# A nanobody against a rotifer arrestin-like domain

The target is the arrestin C-terminal-like domain-containing protein from *Rotaria magnacalcarata*.

Target sequence, possibly one domain of the protein: MRPRLCRRNIEKTFVIPVQNSLRIAADRQVQDQKENQNIVSLRGYLENNVVVTGTTFTLHFEVDNPNGSTINKISTYLVQNRQFAASPKEQFIINEHKIKDPQRLQKNQVKDKIDFILPTTLPATCSYHPPSWLPVQDIDIDYYVLIQLHMNRSIEDIVLELPVIVTAVTEPTIDIPPSYESIFSTTQ

Starting nanobody, numbered sequentially along the chain: QVQLQESGGGLVQAGGSLRLSCAASGRISSIRIMGWFRQAPGKEREFVAAIYWILGTTYDADSVKGRFAISRDNAKNTVYLQMNSLKPEDTAVYYCAAKRSTSGARNENEYVYWGQGTQVTVSS

This is the structural model for those sequences.
């Protein structure tokens, strides 16, 4: 995985590795699965974890609950983290969805999908750590979805995280070579 | 790198209270869970409490449930352990710890950042 380099003025200037990032972004699946002590398991899945601002992506999840443990609620979140230099960490819940219907939650299997809408104003995923002698500060911006199964008091909740990589809108350059004007122009 | 700095330990009489603090600094954007562990003389280190940073969900060990409360102040990148109704059995070195994953809030082995520890002594 090649790291992305942030720009100081993210709204005006960004560099995207033309062939590598676009090809990789089109097909990046992610999934994870967790189980608690009561044999409740949660699987989460993204068909593509590289997403463009202003678009929608879909979180799929499955809960397997063979022993019928009580699940009070299922919450899903799109979370943005950012930290600039030594500033306090800023965390934002961009989207949140909840499932509370007891009849649905008491089934031995729950399969569902949640659509997340990315505002066009979201900054791209970024990790920039310049040498300390430069007058430029560290920037960390990352995204992930969370799925939380809210269990009873005596059972630990299952919290599952899937990474999301947010990109700005880009022109595809594989089929059409970019011009210097389109790359270095800042038309807003 | 992440640094964790504990404060608030000390000597207290049984039935008393203390509040421990743990300030996180450095590249903390990746932290998902912060927690407290303790180690009494001659015993293995054990889980005390943890908090999911963004979600605010907390977990307590049964031995401290109802007496200890973990909380956070996101603006200061700080977690607190309020310890009430202290018993001599609570005497230990208390360690702040942090981890980057959302799994296993009680699993000591998954915590990657550790403070130096602060002594809490509860006299009879």
């Amino acid at each position: 995985m090649r790291p992305r380099l942030c720009r100081r003025n993210i709204e005006k200037t960004f560099v995207i590795p033309v062939q590598n990032s676009l090809r990789i972004a089109a097909d990046r699946q992610v999934q994870d699965q967790k189980e608690n002590q009561n044999i409740v398991s949660l699987r989460g899945y993204l068909e593509n974890n590289v997403v463009v601002t202003g678009t929608t992506f879909t979180l799929h999840f499955e809960v397997d609950n063979p022993n019928g443990s009580t699940i009070n609620k299922i919450s899903t979140y799109l979370v943005q983290n950012r930290q600039f230099a030594a500033s306090p960490k800023e965390q934002f819940i961009i989207n949140e969805h909840k499932i509370k219907d007891p009849q649905r939650l008491q089934k031995n299997q729950v399969k569902d999908k949640i659509d997340f809408i990315l505002p066009t104003t979201l900054p791209a995923t970024c990790s920039y750590h310049p040498p300390s002698w430069l007058p430029v500060q560290d920037i960390d911006i990352d995204y992930y979805v969370l799925i939380q199964l809210h269990m009873n008091r005596s059972i630990e909740d299952i919290v599952l995280e899937l990474p999301v990589i947010v990109t700005a809108v880009t022109e595809p350059t594989i089929d059409i070579p970019p011009s210097y004007e389109s790359i270095f122009s800042t038309t807003q | 790198q992440v640094q964790l700095q504990e404060s608030g330990g000390g000597l207290v009489q049984a039935g008393g209270s203390l509040r421990l603090s743990c300030a996180a600094s450095g590249r903390i954007s990746s932290i998902r869970i912060m927690g407290w562990f303790r180690q009494a003389p001659g015993k293995e280190r054990e889980f005390v409490a943890a908090i999911y940073w963004i979600l605010g969900t907390t977990y307590d060990a049964d031995s401290v449930k109802g007496r200890f409360a973990i909380s956070r102040d996101n603006a200061k990148n700080t977690v607190y352990l309020q310890m009430n109704s202290l018993k001599p059995e609570d005497t230990a070195v208390y360690y702040c710890a942090a981890k980057r994953s959302t799994s296993g809030a009680r699993n000591e082995n998954e915590y990657v950042y550790w403070g130096q520890g602060t002594q809490v002594t509860v006299s009879s």

All structures here are computed, and every effect on binding is a prediction drawn from them, not a measurement.

## CDR2 and CDR3 near target K34 and E156

Trial 1 makes Y59H in CDR2 and S103Y in CDR3, and the model finds this variant far less likely to bind than the starting nanobody. Originally, binder Y59 rests against target E156 and binder S103 against target K34. The variant cannot be placed reliably, so there are no new contacts to read. A bulky tyrosine may crowd position 103, though either substitution could be responsible. The starting nanobody remains the working design.

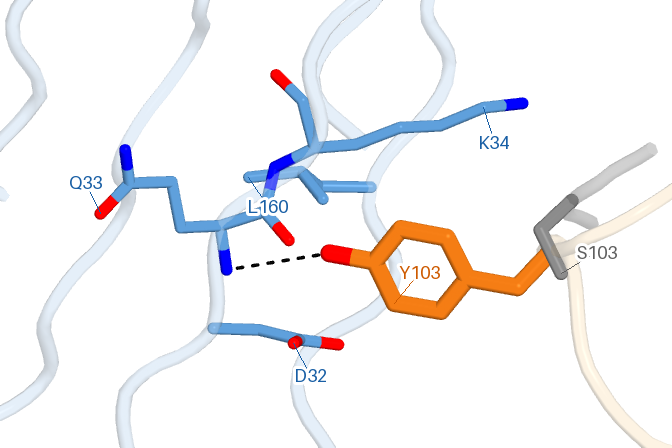
S103Y is shown near target D32, Q33, K34 and L160, with the old side chain gray, the new one orange and the target's residues blue. Each close-up shows one of several predicted models, with close polar atoms joined by dashes; only those that persist from model to model count as bonds in the text.

Trial 2 pairs I54M in CDR2 with T102A in CDR3, leaving the predicted chance of binding about the same. Methionine covers the same target residues as isoleucine: V79, Q91 and I93. Alanine still touches target E161 but gives up threonine's hydrogen bonds to K34 and the backbone of V159. Binder T57 and A105 also lose hydrogen bonds, while binder Y52 gains one to target E161. These contacts do not explain why the losses cost so little. Neither substitution is kept.

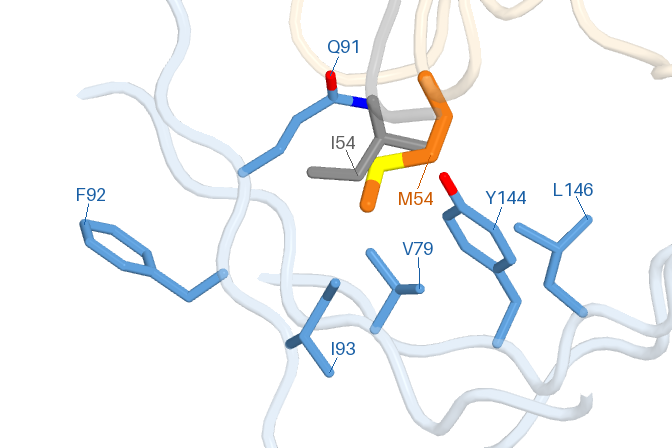
I54M is shown among target V79, Q91, I93 and L146.

## CDR1 around target Q83 and D140

With R27D in CDR1 and I54L in CDR2, trial 3 is far less likely to bind, by the model. In the working design, binder R27 hydrogen-bonds to target H129, lies against it, and forms a salt bridge with target D140. No dependable pose emerges for the variant. An aspartate near D140 could turn attraction into repulsion, but leucine also changes the shape presented to target V79, Q91 and I93. The pair is dropped.

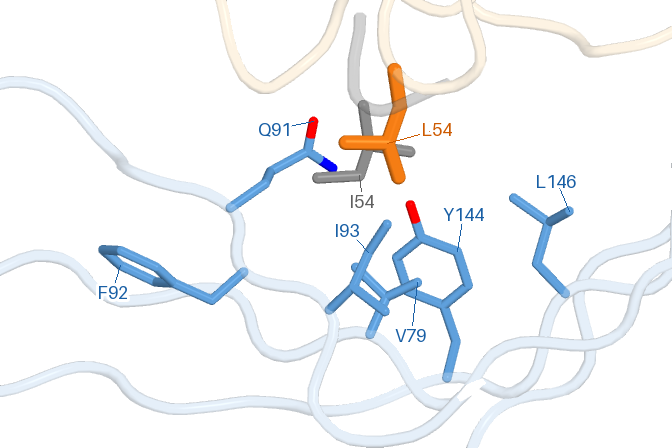
I54L is shown with target V79, Q91, I93 and L146.

Trial 4 changes two neighbors in CDR1, G26N and R27Q, and binding again becomes much less likely in the model. Binder G26 had made a backbone hydrogen bond to target Q83, beside R27's contacts with H129 and D140. The variant's placement is too uncertain to show what replaces them. Glycine permits backbone angles that most residues resist, so the loop may change shape, and glutamine cannot form a salt bridge. The working design is unchanged.

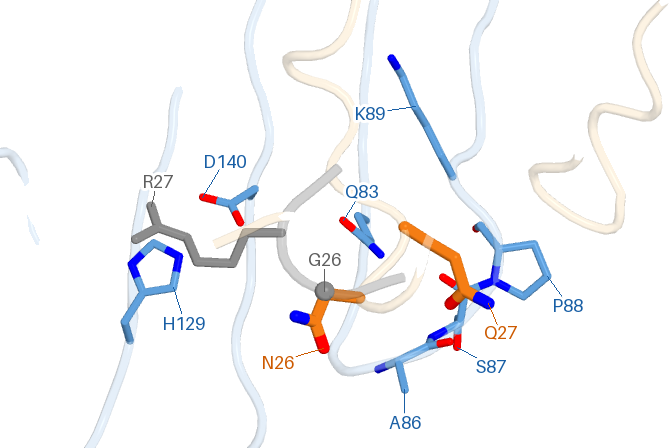
G26N and R27Q are laid onto the earlier design's pose, near target Q83, K89, H129 and D140.

In trial 5, I28T and S29H in CDR1 give a nanobody that the model rates more likely to bind. Binder I28 had leaned on target K89, whereas threonine adds a side-chain hydrogen bond to target Q83. Binder H29 retains the backbone bonds to target N81 and Q83 and reaches D140 with its ring. Although both positions lose contact with K89 here, the new side chains plausibly suit this polar surface better. Both enter the working design.

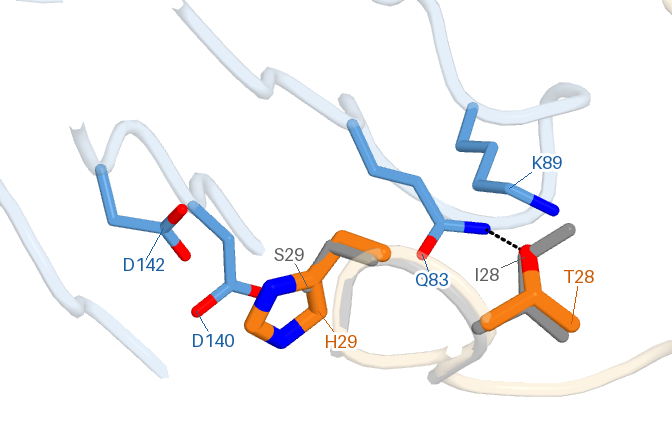
I28T and S29H are shown beside target Q83, K89, D140 and D142.

Trial 6 combines I31L in CDR1 with R106I in CDR3 and is predicted to be less likely to bind. Binder I31 only grazes target K89 and Q91, while L31 makes a backbone hydrogen bond to K89. At position 106, arginine's salt bridge with target E156 gives way to a faint touch from isoleucine. A hydrocarbon may be a poor neighbor for that glutamate, though the leucine could also contribute. Neither is retained.

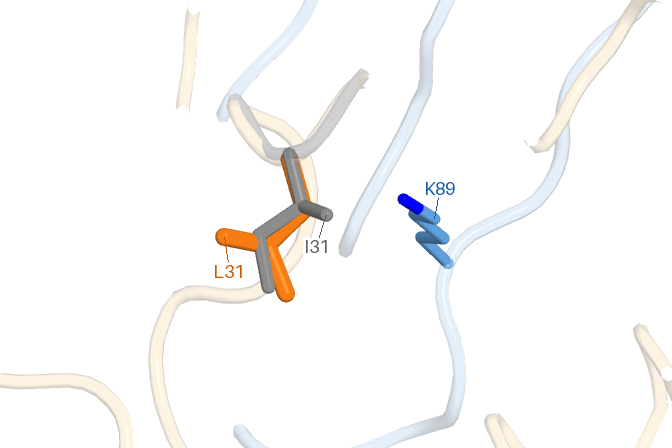
I31L is shown next to target K89.

## The CDR2 tip on the target's strands

Trial 7 introduces I54V and L55N in CDR2, making binding less likely according to the model. Binder I54 contacts target Q91 and I93; valine adds V79, L146 and a backbone hydrogen bond to Q91. Binder L55 had covered target Y77, L146 and V159, whereas asparagine hydrogen-bonds to Y77 and Q148. Binder W53 loses its hydrogen bond to Q91. The new polar contacts may not repay the loss of hydrophobic cover, and the variant is set aside.

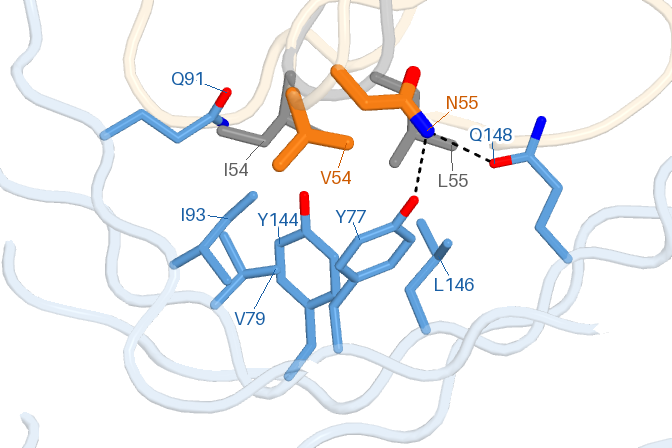
I54V and L55N are shown against target Y77, V79, Q91, I93, L146 and Q148.

Trial 8 tries I54V with L55I, and this variant is more likely to bind, by the model. Binder V54 sits against target V79, Q91 and I93. Binder I55 keeps leucine's contacts with target Y77 and V159 and trades L146 for Q148. Because trials 7 and 8 differ only at position 55, they show that the model prefers isoleucine to asparagine there, probably because it covers a largely nonpolar patch. Valine's own contribution is not isolated. Both substitutions are carried forward.

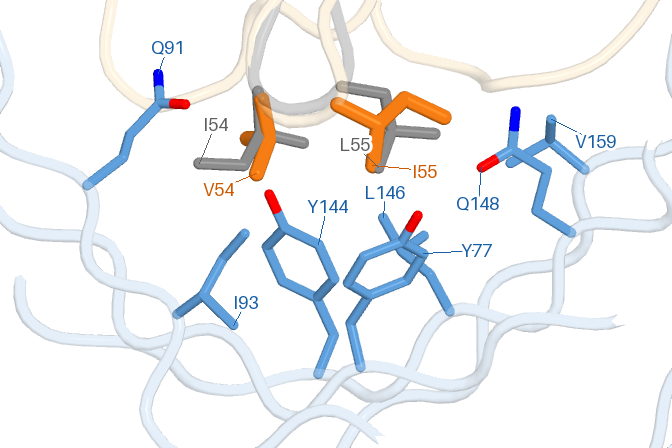
I54V and L55I are shown against target Y77, Q91, I93, Q148 and V159.

## Target K89 and the flanking loops

For trial 9, W53D in CDR2 and S103G in CDR3 raise the modeled likelihood of binding. Tryptophan had lain against target K89 and Q91. Aspartate forms a salt bridge with K89 and both touches and hydrogen-bonds to Q91. Glycine loosens position 103's contact with target K34, while neighboring binder T102 gains a backbone hydrogen bond to it. Charge pairing and a more accommodating CDR3 could each help, even though framework R72 now brings a like charge near target K89. The working design takes both.

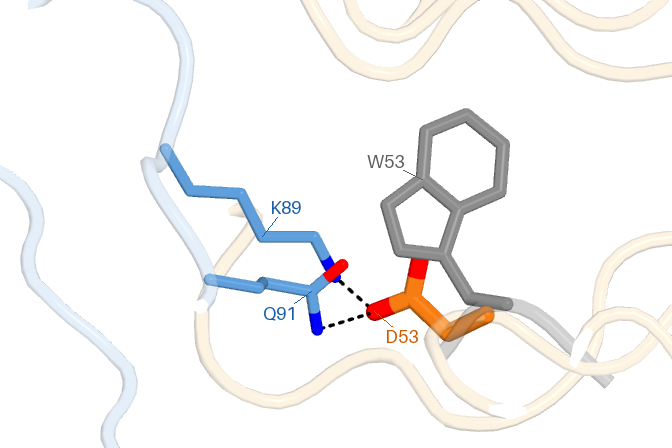
W53D is shown with target K89 and Q91.

Trial 10, D53Q in CDR2 with R106N in CDR3, is less likely to bind in the model. Glutamine merely brushes target K89 and Q91, without aspartate's salt bridge or hydrogen bond. Binder R106 was by now only marginally touching target E156, and asparagine makes no lasting contact. Binder T28 and I31 lose backbone bonds to target K89, and Y59 loses its bond to the backbone of target D157. The loosening thus seems to extend beyond the substituted residues, and both substitutions are discarded.

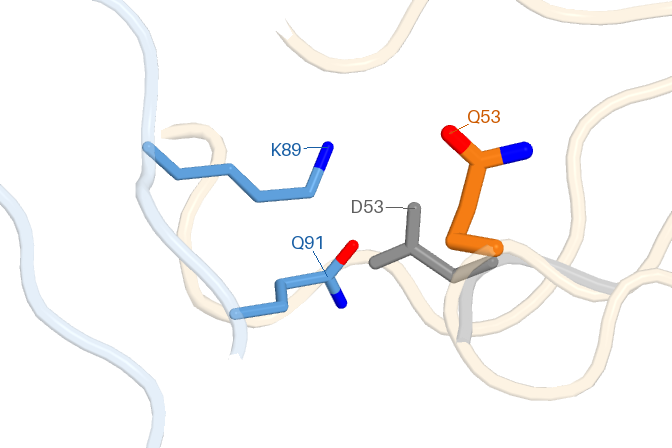
D53Q is shown with target K89 and Q91.

Trial 11 makes R32K in CDR1 and Y52H in CDR2, and the predicted likelihood of binding falls sharply. Lysine preserves arginine's contact with target Y144 and its salt bridge with E161. Histidine touches target L146 where tyrosine touched V159. Farther away, binder T102 loses its hydrogen bonds to target K34 and Y59 its bond to D157, although binder H29 gains one to target D140. These conservative-looking changes may disturb how the neighboring loops sit. The working design keeps R32 and Y52.

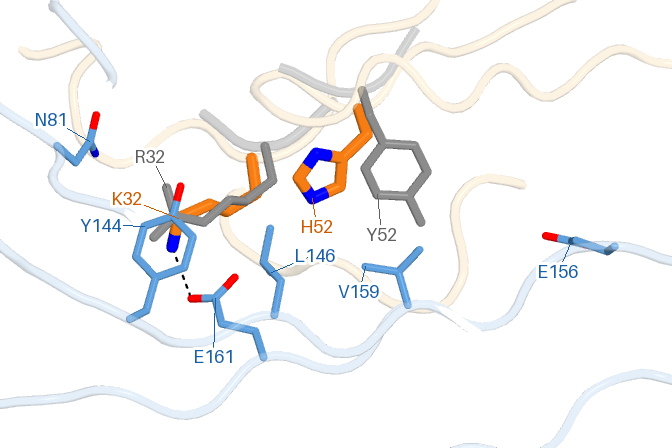
R32K and Y52H are shown among target Y144, L146, V159 and E161.

Trial 12 restores two starting residues through H29S and D53W, and the model judges the result less likely to bind. Serine holds the backbone bonds to target N81 and Q83 but falls short of D140. Tryptophan touches target K89 and Q91 without aspartate's salt bridge or hydrogen bond, and binder I55 loses contact with target Q148. This supports H29 and D53 as a pair without dividing the credit, and both stay.

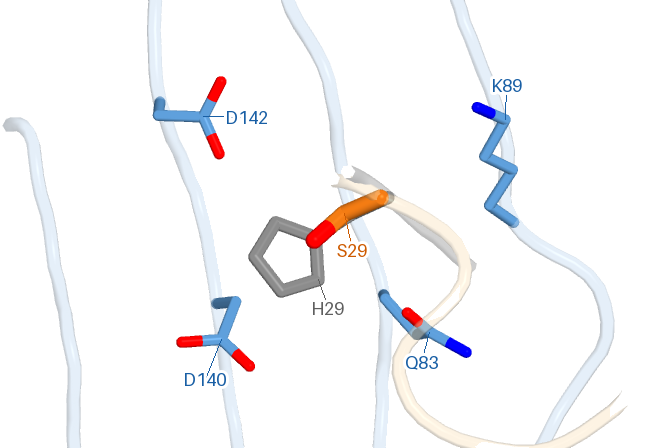
H29S is shown near target Q83, K89, D140 and D142.

In trial 13, D53P in CDR2 and A105V in CDR3 leave the nanobody about as likely to bind, by the model. Proline abandons the salt bridge with target K89 and scarcely reaches Q91. Valine keeps alanine's backbone hydrogen bond to target E156 and also nestles against it. Binder I31 and I55 lose contacts, while R72 no longer sits close to target K89. Valine's packing or reduced repulsion might offset the losses, so the salt bridge appears dispensable in this combination. The pair is not adopted.

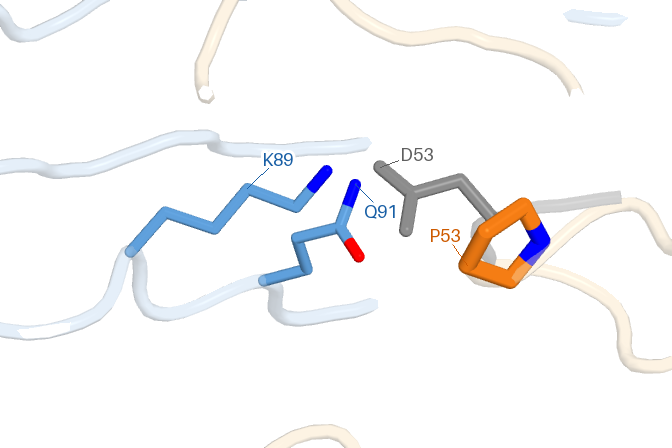
D53P is shown with target K89 and Q91.

## CDR2 and CDR3 around target Q148 and K34

Trial 14 places glutamine in CDR2 and CDR3 through T57Q and G103Q, lowering the predicted chance of binding. Binder position 57 exchanges its hydrogen bond to target Q148 for contact with D157. Binder Q103 presses against target K34, which glycine only skimmed, while T102 loses its side-chain bond to K34 and G104 its backbone bond to target E156. A side chain at 103 may displace its neighbors, though T57Q could share the blame. Neither is kept.

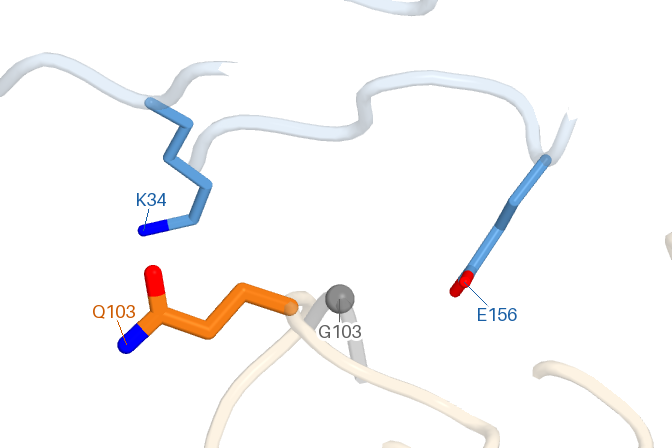
G103Q is shown near target K34 and E156.

The substitutions in trial 15, V54I in CDR2 and G103E in CDR3, make binding less likely in the model. Isoleucine meets the same target residues as valine: V79, Q91 and I93. Glutamate replaces glycine's light contacts with packing and a salt bridge to target K34. The contacts alone do not explain the decline, although a preference for a small residue at 103 would agree with trials 1, 9 and 14. The working design stands.

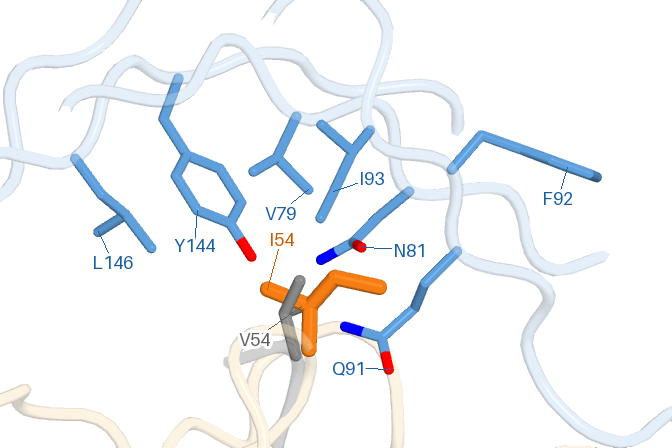
V54I is shown among target V79, Q91, I93 and L146.

## CDR1 near target D140 and D142

Trial 16 makes R27H and H29K in CDR1, with essentially no change in the modeled likelihood of binding. Binder position 27 leaves target H129 and only brushes Q83. Binder K29 keeps histidine's backbone bonds to target N81 and Q83 and its contact with D140, and adds a salt bridge with D142. That gain may balance the loss of arginine, which is evidently replaceable in this setting. Neither substitution is carried forward.

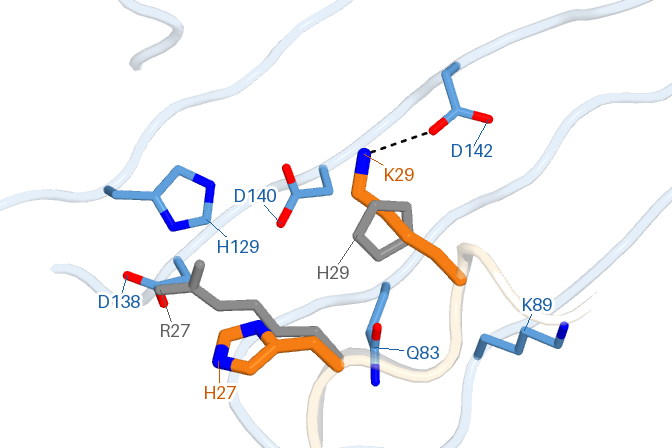
R27H and H29K are shown near target Q83, H129, D140 and D142.

## What this target wants from a binder

The best design comes from trial 9 and carries I28T, S29H, W53D, I54V, L55I and S103G. By the model, it is far more likely to bind than the starting nanobody, and its interface is predicted with confidence.

Final sequence: QVQLQESGGGLVQAGGSLRLSCAASGRTHSIRIMGWFRQAPGKEREFVAAIYDVIGTTYDADSVKGRFAISRDNAKNTVYLQMNSLKPEDTAVYYCAAKRSTGGARNENEYVYWGQGTQVTVSS

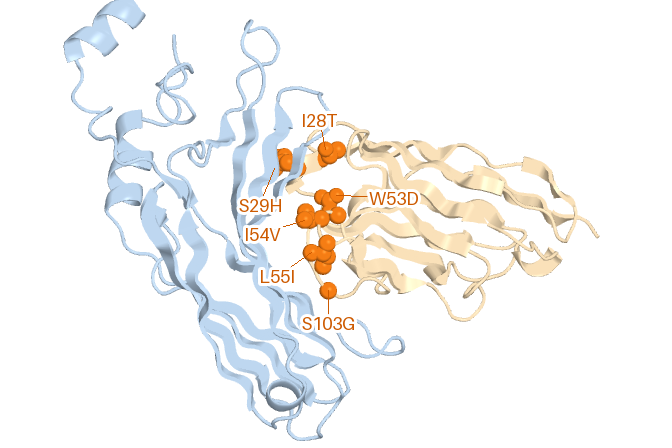
The whole final complex is shown with the target pale blue, the binder pale orange and the side chains that differ from the start as orange spheres.

In CDR1, the predictions favor a backbone that hydrogen-bonds to target N81, Q83 and K89, with a small polar residue at 28 and histidine, or possibly lysine, at 29 facing the target's aspartates. Binder R32 pairs with target E161. In CDR2, they favor Y52 against target V159, aspartate at 53 near K89, and branched hydrophobic residues at 54 and 55 over V79, I93, Y77 and V159. Binder T57 and Y59 add hydrogen bonds to target Q148 and D157. In CDR3, they favor glycine at 103, with its neighbors bonding to target K34, V159 and E156.

The predictions argue against asparagine at 55 and large side chains at 103, even one that forms a salt bridge. The steepest predicted losses accompany Y59H with S103Y, R27D with I54L, G26N with R27Q, and R32K with Y52H. Since every trial changes two residues, most of these preferences apply to combinations and remain inferences for any single position.